# A nanobody against the ribosomal protein bS18, swap by swap

Target, bacterial small ribosomal subunit protein bS18: MIKNCPFCQEKDLEINYQDTETLFRFTSGQAKIITPKRTGVCAKHQRQLAKAIKRARVMGLMPFIRK

Starting binder, a nanobody: QVQLVESGGGLVQAGGSLRLSCGASGTGITVFWTGWYRQASGKQRELVASITLDGRTKYADSVKGRFTISRDNAKNTVYLQMNSLKPEDTAVYYCKAIIMSGGRVNSYWGQGTQVTVSS

Predicted complex (target, then binder):
Amino acid sequence: MIKNCPFCQEKDLEINYQDTETLFRFTSGQAKIITPKRTGVCAKHQRQLAKAIKRARVMGLMPFIRK
Amino acid sequence: QVQLVESGGGLVQAGGSLRLSCGASGTGITVFWTGWYRQASGKQRELVASITLDGRTKYADSVKGRFTISRDNAKNTVYLQMNSLKPEDTAVYYCKAIIMSGGRVNSYWGQGTQVTVSS
Repeated sequence: MIKNCPFCQEKDLEINYQDTETLFRFTSGQAKIITPKRTGVCAKHQRQLAKAIKRARVMGLMPFIRK
Repeated sequence: QVQLVESGGGLVQAGGSLRLSCGASGTGITVFWTGWYRQASGKQRELVASITLDGRTKYADSVKGRFTISRDNAKNTVYLQMNSLKPEDTAVYYCKAIIMSGGRVNSYWGQGTQVTVSS
């Protein structure tokens, strides 16, 4: 049984805080990170997404969550 | 429903060129990664070229300098320009894409297109 998410399948598909076009696809209209149940990414890649998005927000590349 | 449609394969003489296309169908999709694999008879499928959403490319050493991967975001289509073809390039070529549709990310494979390079 394969539980690997699509990101696990290809090593050259890396999660990078500078690739905001990719990262934006994992945030909602409120700029909140979309849950892994919806996106289908595994826990490993969800942690990488969260880290990259946090860094992008700190660097001013992406917005923080809107109230 | 998301589908990948390959085209552009065929028979060509050594030294010739072919351009493969891999089109992703569907509305509201995002293609994060596309790769071209090839599988020669009796061998394992190998990745020959890939391109990310932000345009980063990678190539296998055996095709570097001869093959060029590119994408047209407006058409959700990825191209593989194959120049200076050799008989050793003969294989079934498959595109694979990692696509978000409806908020969910999945991988998809094309059906494959035969490339035959005669000597």

The poses and outcomes below come from a structure prediction model; nothing was measured at the bench. Both chains are numbered sequentially as shown, not by an antibody scheme.

The nanobody sat on a target surface of mixed character. One part was greasy, built from Pro6, Phe7, Leu13 and Phe26. Around it lay acidic residues (Glu10, Asp12, Asp19, Glu21) and basic ones (Arg25, Lys37, Arg38). All three binder loops took part: CDR1 and CDR3 shared the greasy patch, CDR2 lay over Asp12 to Thr22, and CDR3 also reached Lys37 and Thr39.

## 1. Thr30Ser, Trp33Tyr, Leu53Tyr and Arg104Tyr

In CDR1, Thr30 touched the target's Arg25, and Trp33 covered Glu10, Asp12 and Leu13. Leu53 in CDR2 rested on Glu21 and Thr22, while Arg104 in CDR3 hydrogen-bonded to the backbone of Lys37. The short version for this mutant: it was predicted to bind the target far worse, and the parent sequence stood. The model could not settle on a placement, so there were no new contacts to read. Shrinking Trp33 may have contributed, but four swaps came together.

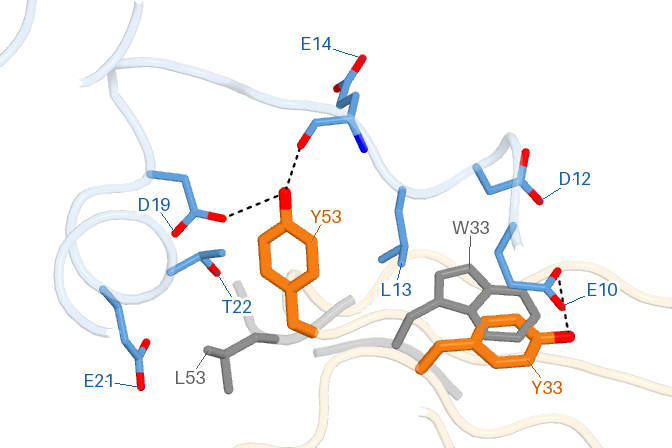
Close-up of Trp33Tyr and Leu53Tyr near the target's Glu10, Asp12, Leu13, Glu21 and Thr22, with old side chains gray, new ones orange and target residues blue. Dashes in these pictures mark polar contacts in a single prediction; the text goes by what most predictions agree on, which may be fewer bonds.

## 2. Phe32Tyr, Leu53Phe, Gly103Leu and Arg104Leu

Phe32 in CDR1 lay against the target's Phe7, Thr22, Arg25 and Phe26. Leu53 and Arg104 made the contacts just described, and Gly103 in CDR3 only grazed Arg38 and Thr39. By the model's reckoning, this set appeared to compromise binding severely, so none of it was kept. Again no reliable pose emerged. One plausible cost is that a leucine side chain at 104 cannot hydrogen-bond to Lys37, though the other swaps may have mattered as much.

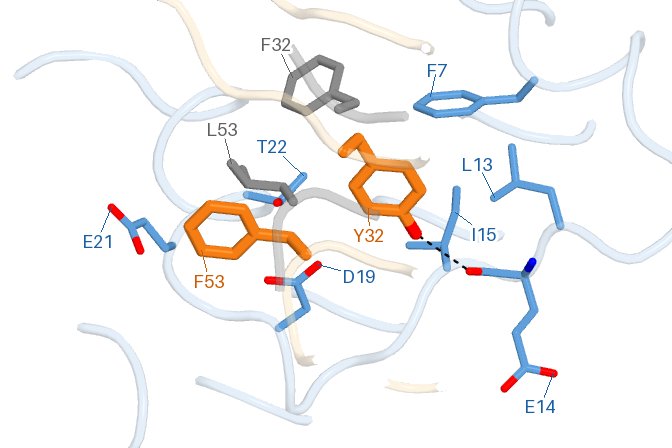
Close-up of Phe32Tyr and Leu53Phe near the target's Phe7, Leu13, Glu21 and Thr22.

## 3. Phe32Asn and Leu53Thr

This mutant altered two greasy side chains: Phe32, on the target's Phe7, Thr22, Arg25 and Phe26, and Leu53, on Glu21 and Thr22. The double variant was predicted to lose a great deal of affinity, and the parent sequence carried on unchanged. The binder's position was too uncertain to interpret. Both replacements are more polar, which probably suits the phenylalanines of the target poorly, but the two effects cannot be separated.

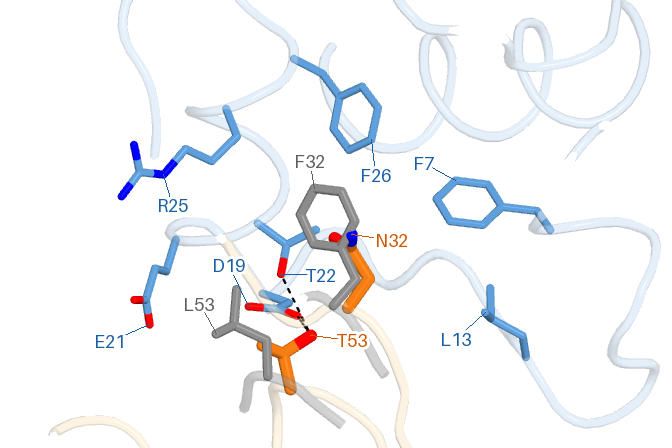
Close-up of Phe32Asn and Leu53Thr near the target's Phe7, Thr22, Arg25 and Phe26.

## 4. Asp54Asn

Asp54 in CDR2 rested against the target's Asp19, placing two negative charges side by side. Here is the call for this single swap: predicted binding was up, and Asn54 joined the parent sequence. The asparagine kept its contact with Asp19, and the binder's Phe32 now also reached Leu13. The likely reason is simple electrostatics: a neutral side chain of similar size removed the repulsion.

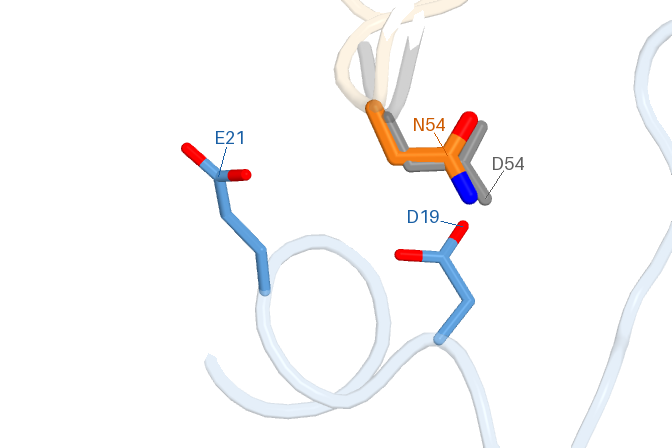
Close-up of Asp54Asn near the target's Asp19 and Glu21.

## 5. Ile98Met

Ile98 in CDR3 packed against the target's Pro6, Glu10 and Leu13. What happened with methionine there is that the binder was predicted to hold the target worse, so Ile98 stayed. Met98 kept Pro6 and Glu10 and picked up Gln9, but let go of Leu13. The backbone of nearby Gly102 gained a hydrogen bond to Arg38, evidently not enough to compensate. The lost greasy contact with Leu13 may explain the drop.

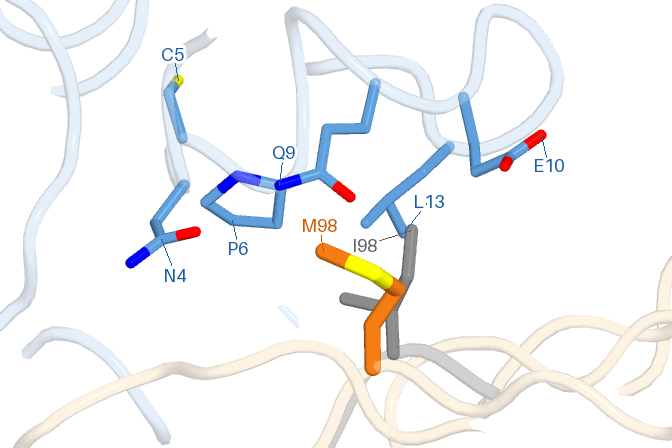
Close-up of Ile98Met near the target's Pro6, Gln9, Glu10 and Leu13.

## 6. Phe32Leu and Val105Leu

Phe32 now touched the target's Leu13, Thr22, Arg25 and Phe26. Val105 in CDR3 packed on Pro6 and Phe26 and paired backbone to backbone with Thr39. In the prediction, the two swaps together appeared to boost binding, and both were carried forward. Leu32 retained only Phe26, whereas Leu105 added Phe7 and kept the rest. The longer side chain at 105 perhaps filled the greasy patch better, though neither swap was tested alone.

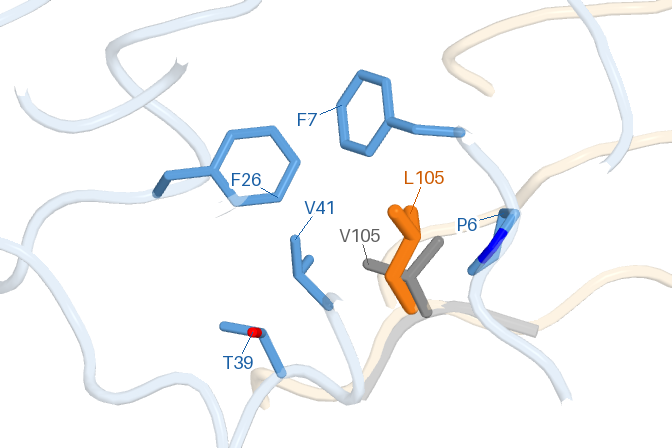
Close-up of Val105Leu near the target's Pro6, Phe7, Phe26 and Thr39.

## 7. Lys96Arg, Ile98Pro, Arg104Tyr and Ser107Pro

All four positions lie in CDR3. Lys96 hydrogen-bonded to the target's Gln9 and formed a salt bridge with Glu10; Ile98 packed on Pro6, Glu10 and Leu13; Arg104 held the Lys37 backbone; Ser107 hydrogen-bonded to Gln9. The quadruple variant was predicted to lose affinity heavily, leaving the parent sequence in place. The model gave no trustworthy pose. Two prolines restrict the backbone and may have disturbed the loop, but no single swap can be blamed.

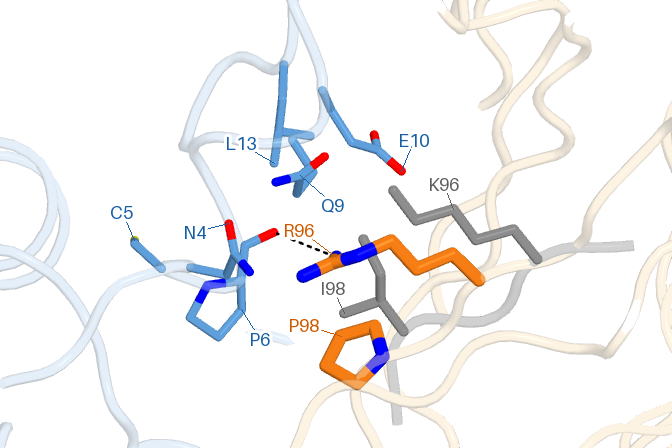
Close-up of Lys96Arg and Ile98Pro near the target's Pro6, Gln9, Glu10 and Leu13.

## 8. Thr30Gln and Trp33Lys

Thr30 touched the target's Arg25, and Trp33 covered Glu10, Asp12 and Leu13. The call for this pair: predicted binding was sharply down, and neither swap was kept. That is instructive, because the new contacts looked attractive. Gln30 hydrogen-bonded to Arg25, and Lys33 formed salt bridges with Glu10 and Asp12. Yet the binder's Ser50 and Lys96 lost their hydrogen bonds to Asp12 and Gln9. Charge probably did not replace the broad aromatic surface of tryptophan.

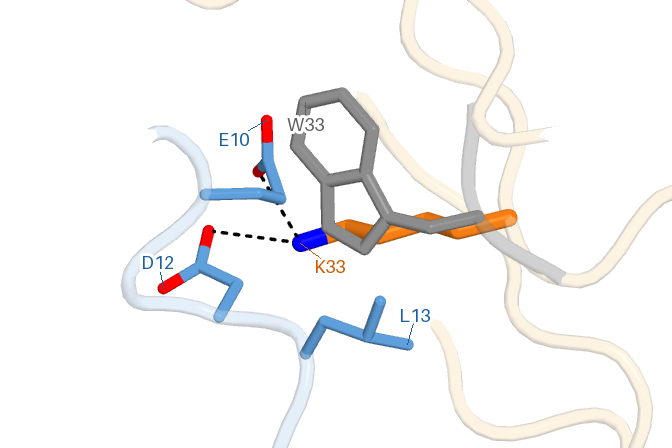
Close-up of Trp33Lys near the target's Glu10, Asp12 and Leu13.

## 9. Met100Leu and Leu105Val

Met100 in CDR3 packed on the target's Arg25 and Phe26; Leu105 covered Pro6, Phe7 and Phe26 and paired with Thr39. This mutant was expected to bind far worse, so the parent sequence was retained. Leu100 lost Phe26. Val105 lost Phe7 but touched Val41 and kept its backbone pairing, while Arg56 newly met Glu14. Thinner greasy contact with the two phenylalanines is a reasonable explanation, shared between the swaps.

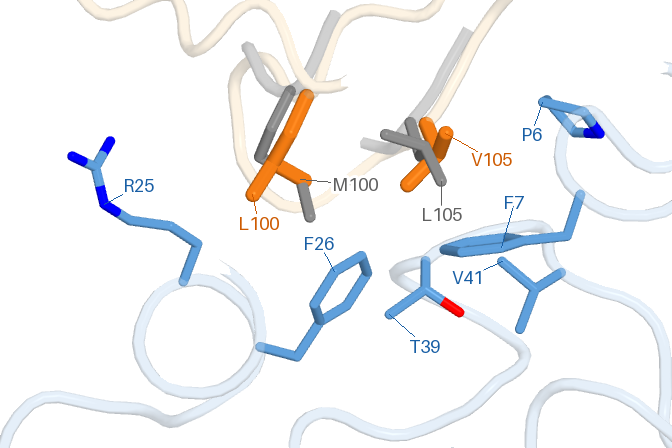
Close-up of Met100Leu and Leu105Val near the target's Pro6, Phe7, Arg25, Phe26 and Val41.

## 10. Arg104Glu and Asn106Val

Arg104 held the backbone of the target's Lys37, while Asn106, also in CDR3, only brushed Pro6. Going by the model, the swaps appeared to compromise binding, and they were dropped. Glu104 merely skimmed Lys3, Arg38 and Thr39, and Val106 touched nothing steadily. Leu105 also lost Phe7, while Arg56 gained Glu14. Losing the hydrogen bond to Lys37 probably mattered, even with basic residues near the new glutamate.

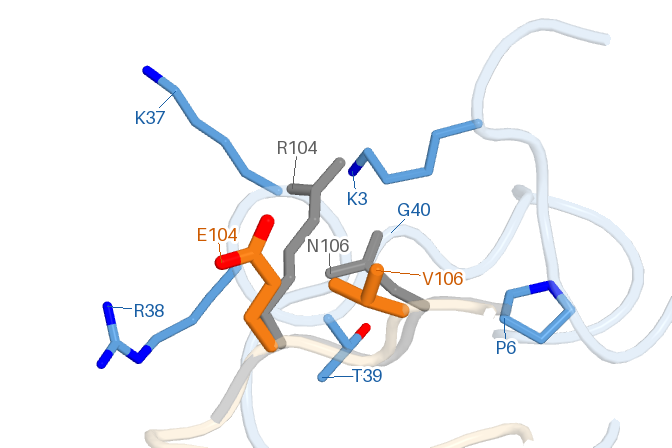
Close-up of Arg104Glu and Asn106Val near the target's Lys3, Pro6, Lys37, Arg38 and Thr39.

## 11. Ser50Lys

Ser50 in CDR2 hydrogen-bonded to the target's Asp12. The lysine variant was predicted to lose much of its affinity, and Ser50 remained. Lys50 did engage Asp12, packing on it and hydrogen-bonding to its backbone, but the binder's Trp33 and Lys58 both lost their contacts with that residue. The larger side chain may have crowded its neighbors off Asp12.

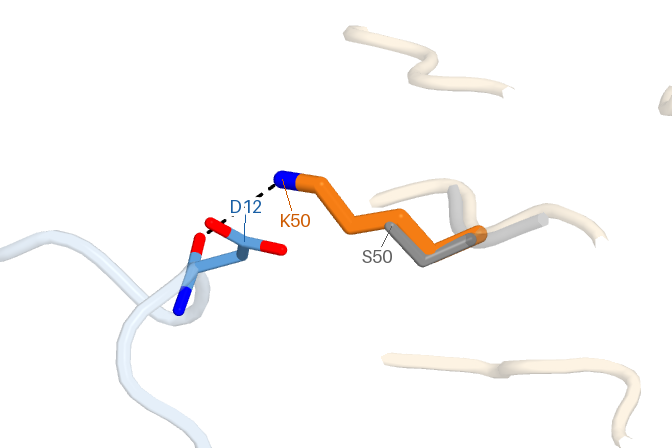
Close-up of Ser50Lys near the target's Asp12.

## 12. Ile98Asn and Gly102Lys

Ile98 packed on the target's Pro6, Glu10 and Leu13, and the backbone of Gly102 hydrogen-bonded to Arg38. For these two CDR3 swaps, predicted binding was well down, and the parent sequence was unchanged. Asn98 kept Pro6 and Leu13 but not Glu10; Lys102 lost the hydrogen bond and only skirted Arg38. Bringing a positive charge toward Arg38 may have hurt, although the contribution of Asn98 remains unresolved.

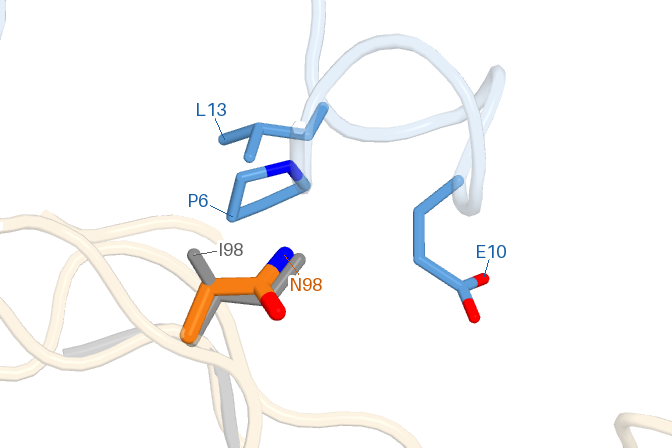
Close-up of Ile98Asn near the target's Pro6, Glu10 and Leu13.

## 13. Leu32Thr, Ser50Asn, Thr52Pro and Leu105Gln

Leu32 packed on the target's Phe26, Ser50 hydrogen-bonded to Asp12, and Thr52 in CDR2 sat at the edge of Asp12. Leu105 covered Pro6, Phe7 and Phe26. The outcome for this mutant was a prediction of far worse binding, and all four swaps were set aside. No dependable pose was found. Polar glutamine was probably a poor match for the greasy patch under position 105, but the others may share the blame.

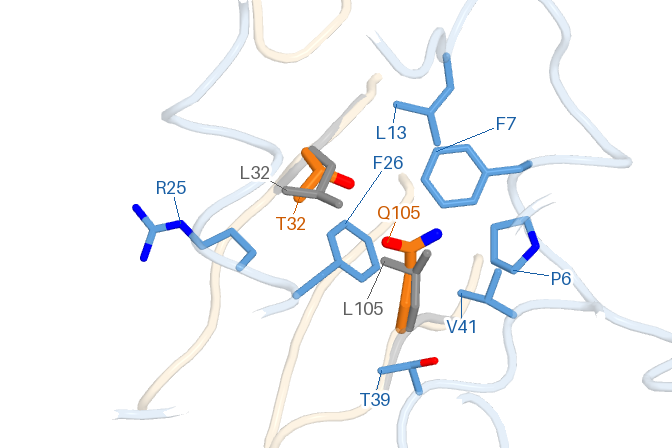
Leu32Thr and Leu105Gln, with the variant laid onto the earlier design's pose, near the target's Pro6, Phe7, Phe26 and Thr39.

## 14. Thr30Tyr, Ser101Arg, Gly103Glu and Asn106Ser

Thr30 touched the target's Arg25. In CDR3, Ser101 had no steady contact, Gly103 grazed Arg38 and Thr39, and Asn106 brushed Pro6. As modelled, the four swaps together appeared to boost binding, and all entered the parent sequence. Tyr30 added a hydrogen bond to Arg25, and Glu103 packed on Ile34 and Arg38 and formed a salt bridge with Arg38. Arg101 and Ser106 changed little. The opposite charges at 103 and Arg38 are the likeliest gain, though not isolated.

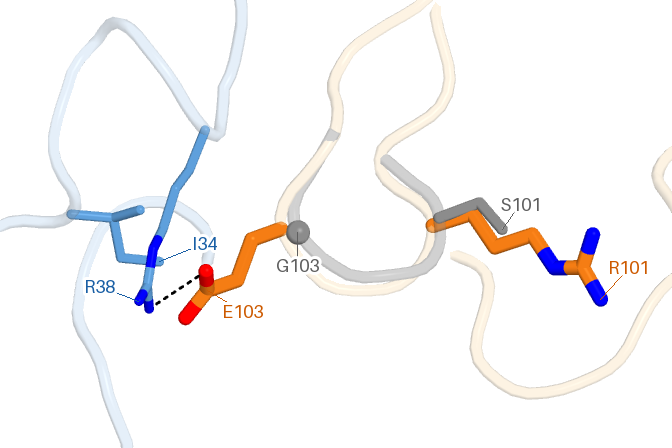
Close-up of Ser101Arg and Gly103Glu near the target's Ile34 and Arg38.

## 15. Asn54Thr and Ile98Leu

Asn54 rested on the target's Asp19, and Ile98 on Pro6, Glu10 and Leu13. The double variant was predicted to lose affinity, so the parent sequence kept both residues. Thr54 held Asp19 and hydrogen-bonded to the Glu21 backbone; Leu98 exchanged Glu10 for Phe7. Leu32, Leu47 and Arg56 gained contacts too. However, Trp33, Ser50 and Lys58 all let go of Asp12, and that shared loss may have outweighed the gains.

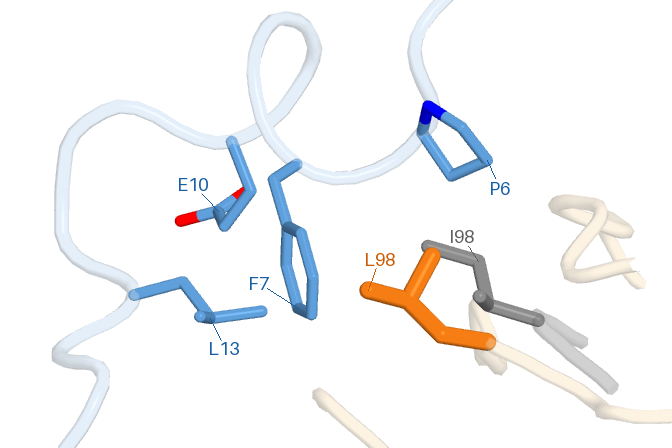
Close-up of Ile98Leu near the target's Pro6, Phe7, Glu10 and Leu13.

## 16. Leu32Tyr, Trp33Ser, Arg56Leu and Ser107Leu

Leu32 packed on the target's Arg25 and Phe26, and Trp33 on Glu10, Asp12 and Leu13. Arg56 in CDR2 hydrogen-bonded to the Asp12 backbone, and Ser107 to Gln9. The call here: predicted binding was far down, and nothing was carried over. Tyr32 touched only Thr22, Ser33 scarcely reached Glu10, Leu56 touched nothing steadily, and Leu107 packed on Gln9 without the hydrogen bond. Tyr37, Ser50 and Leu53 lost contacts as well. Serine is probably too small to cover tryptophan's ground, but the damage was spread widely.

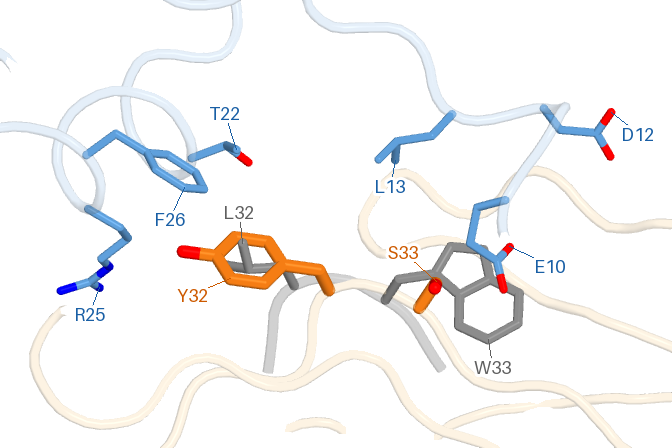
Close-up of Leu32Tyr and Trp33Ser near the target's Glu10, Asp12, Leu13, Thr22, Arg25 and Phe26.

## 17. Leu32Ile and Leu105Val

Leu32 packed on the target's Arg25 and Phe26; Leu105 on Pro6, Phe7 and Phe26. Both swaps were conservative, yet the mutant was predicted to bind far worse, and the leucines stayed. Ile32 gained Phe7 and Thr22 but lost Arg25, while Val105 lost Phe7. Elsewhere, Tyr30 lost its hydrogen bond to Arg25, and Trp33 and Ser50 lost Asp12. The shorter valine may have filled the patch less well, but the contacts only partly explain so large a drop.

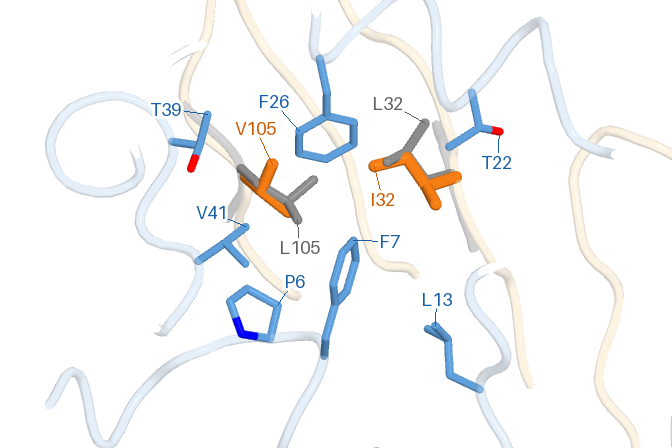
Close-up of Leu32Ile and Leu105Val near the target's Pro6, Phe7, Thr22 and Phe26.

## 18. Ser50Arg and Ile98Gly

Ser50 hydrogen-bonded to the target's Asp12, and Ile98 packed on Pro6, Glu10 and Leu13. In the model's view, this pair appeared to boost binding, and both swaps were adopted. Arg50 formed a salt bridge with Glu10, hydrogen-bonded to the backbones of Lys11 and Asp12, and packed on Leu13. Gly98 touched nothing steadily. Trp33 gave up Asp12 but gained Pro6, Phe7 and a hydrogen bond to Glu10; Lys58 lost a salt bridge with Glu14. Removing the Ile98 side chain perhaps made room for Trp33, though the pair was never separated.

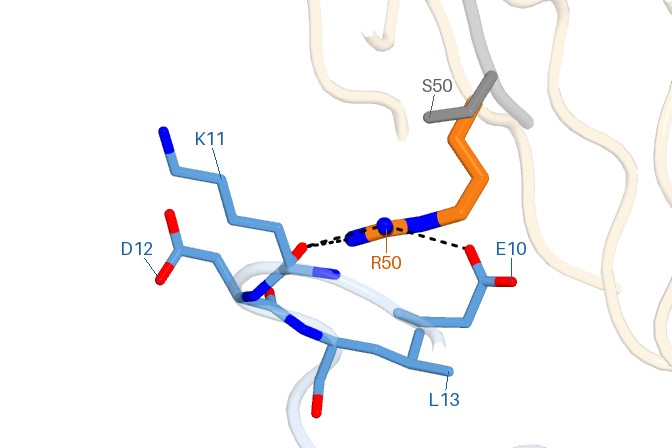
Close-up of Ser50Arg near the target's Glu10, Lys11, Asp12 and Leu13.

## 19. Lys96Thr and Glu103Trp

Lys96 hydrogen-bonded to the target's Gln9 and formed a salt bridge with Glu10; Glu103 packed on Ile34 and Arg38 and was salt-bridged to Arg38. This double variant was predicted to lose affinity, and the parent sequence was retained. Thr96 hardly met Glu10. Trp103 spread over Thr27, Ser28, Ile34 and Arg38, and Tyr37 gained a hydrogen bond to the Lys11 backbone. Losing two salt bridges probably cost more than the wider contact returned.

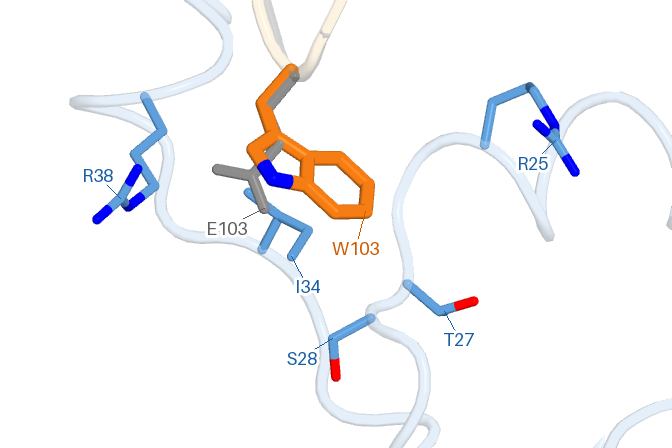
Close-up of Glu103Trp near the target's Thr27, Ser28, Ile34 and Arg38.

## The final design

The best design was therefore the parent sequence that came out of the Ser50Arg and Ile98Gly mutant. It carried Thr30Tyr, Phe32Leu, Ser50Arg, Asp54Asn, Ile98Gly, Ser101Arg, Gly103Glu, Val105Leu and Asn106Ser, and was predicted to bind far better than the start.

Final binder: QVQLVESGGGLVQAGGSLRLSCGASGTGIYVLWTGWYRQASGKQRELVARITLNGRTKYADSVKGRFTISRDNAKNTVYLQMNSLKPEDTAVYYCKAGIMRGERLSSYWGQGTQVTVSS

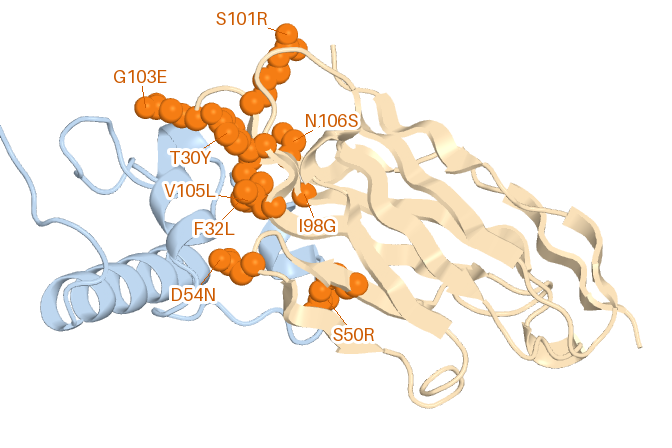
The whole final complex, with the target pale blue, the binder pale orange and the side chains that differ from the start as orange spheres.

## What this target wants from a binder

The predictions favor a greasy center with matched charges around it. Trp33 looked central: tyrosine, lysine and serine each appeared only in far weaker mutants, always with companions. Leucine was favored at 105 over valine or glutamine, and at 32 over the polar or branched alternatives, again with partners involved. Leu53 and Met100 were also best left greasy and unchanged.

Around that center, the predictions favor basic side chains facing the target's acids: Lys96 toward Glu10, and Arg50 toward Glu10 and the neighboring backbone. Position 50 needs care, since lysine alone was much worse, while arginine succeeded only alongside Gly98. At 98 itself, methionine alone was worse than isoleucine, so glycine's merit may depend on Arg50. An acid at 103 suits Arg38, and Tyr30 suits Arg25, though both arrived in a group.

Arg104 should keep its hold on the Lys37 backbone; every mutant that replaced it fared worse. Ser107, which hydrogen-bonds to Gln9, was likewise never replaced with success. The clearest warning comes from a swap tested alone: avoid a negative charge at 54, beside the target's Asp19, where asparagine was predicted to do better.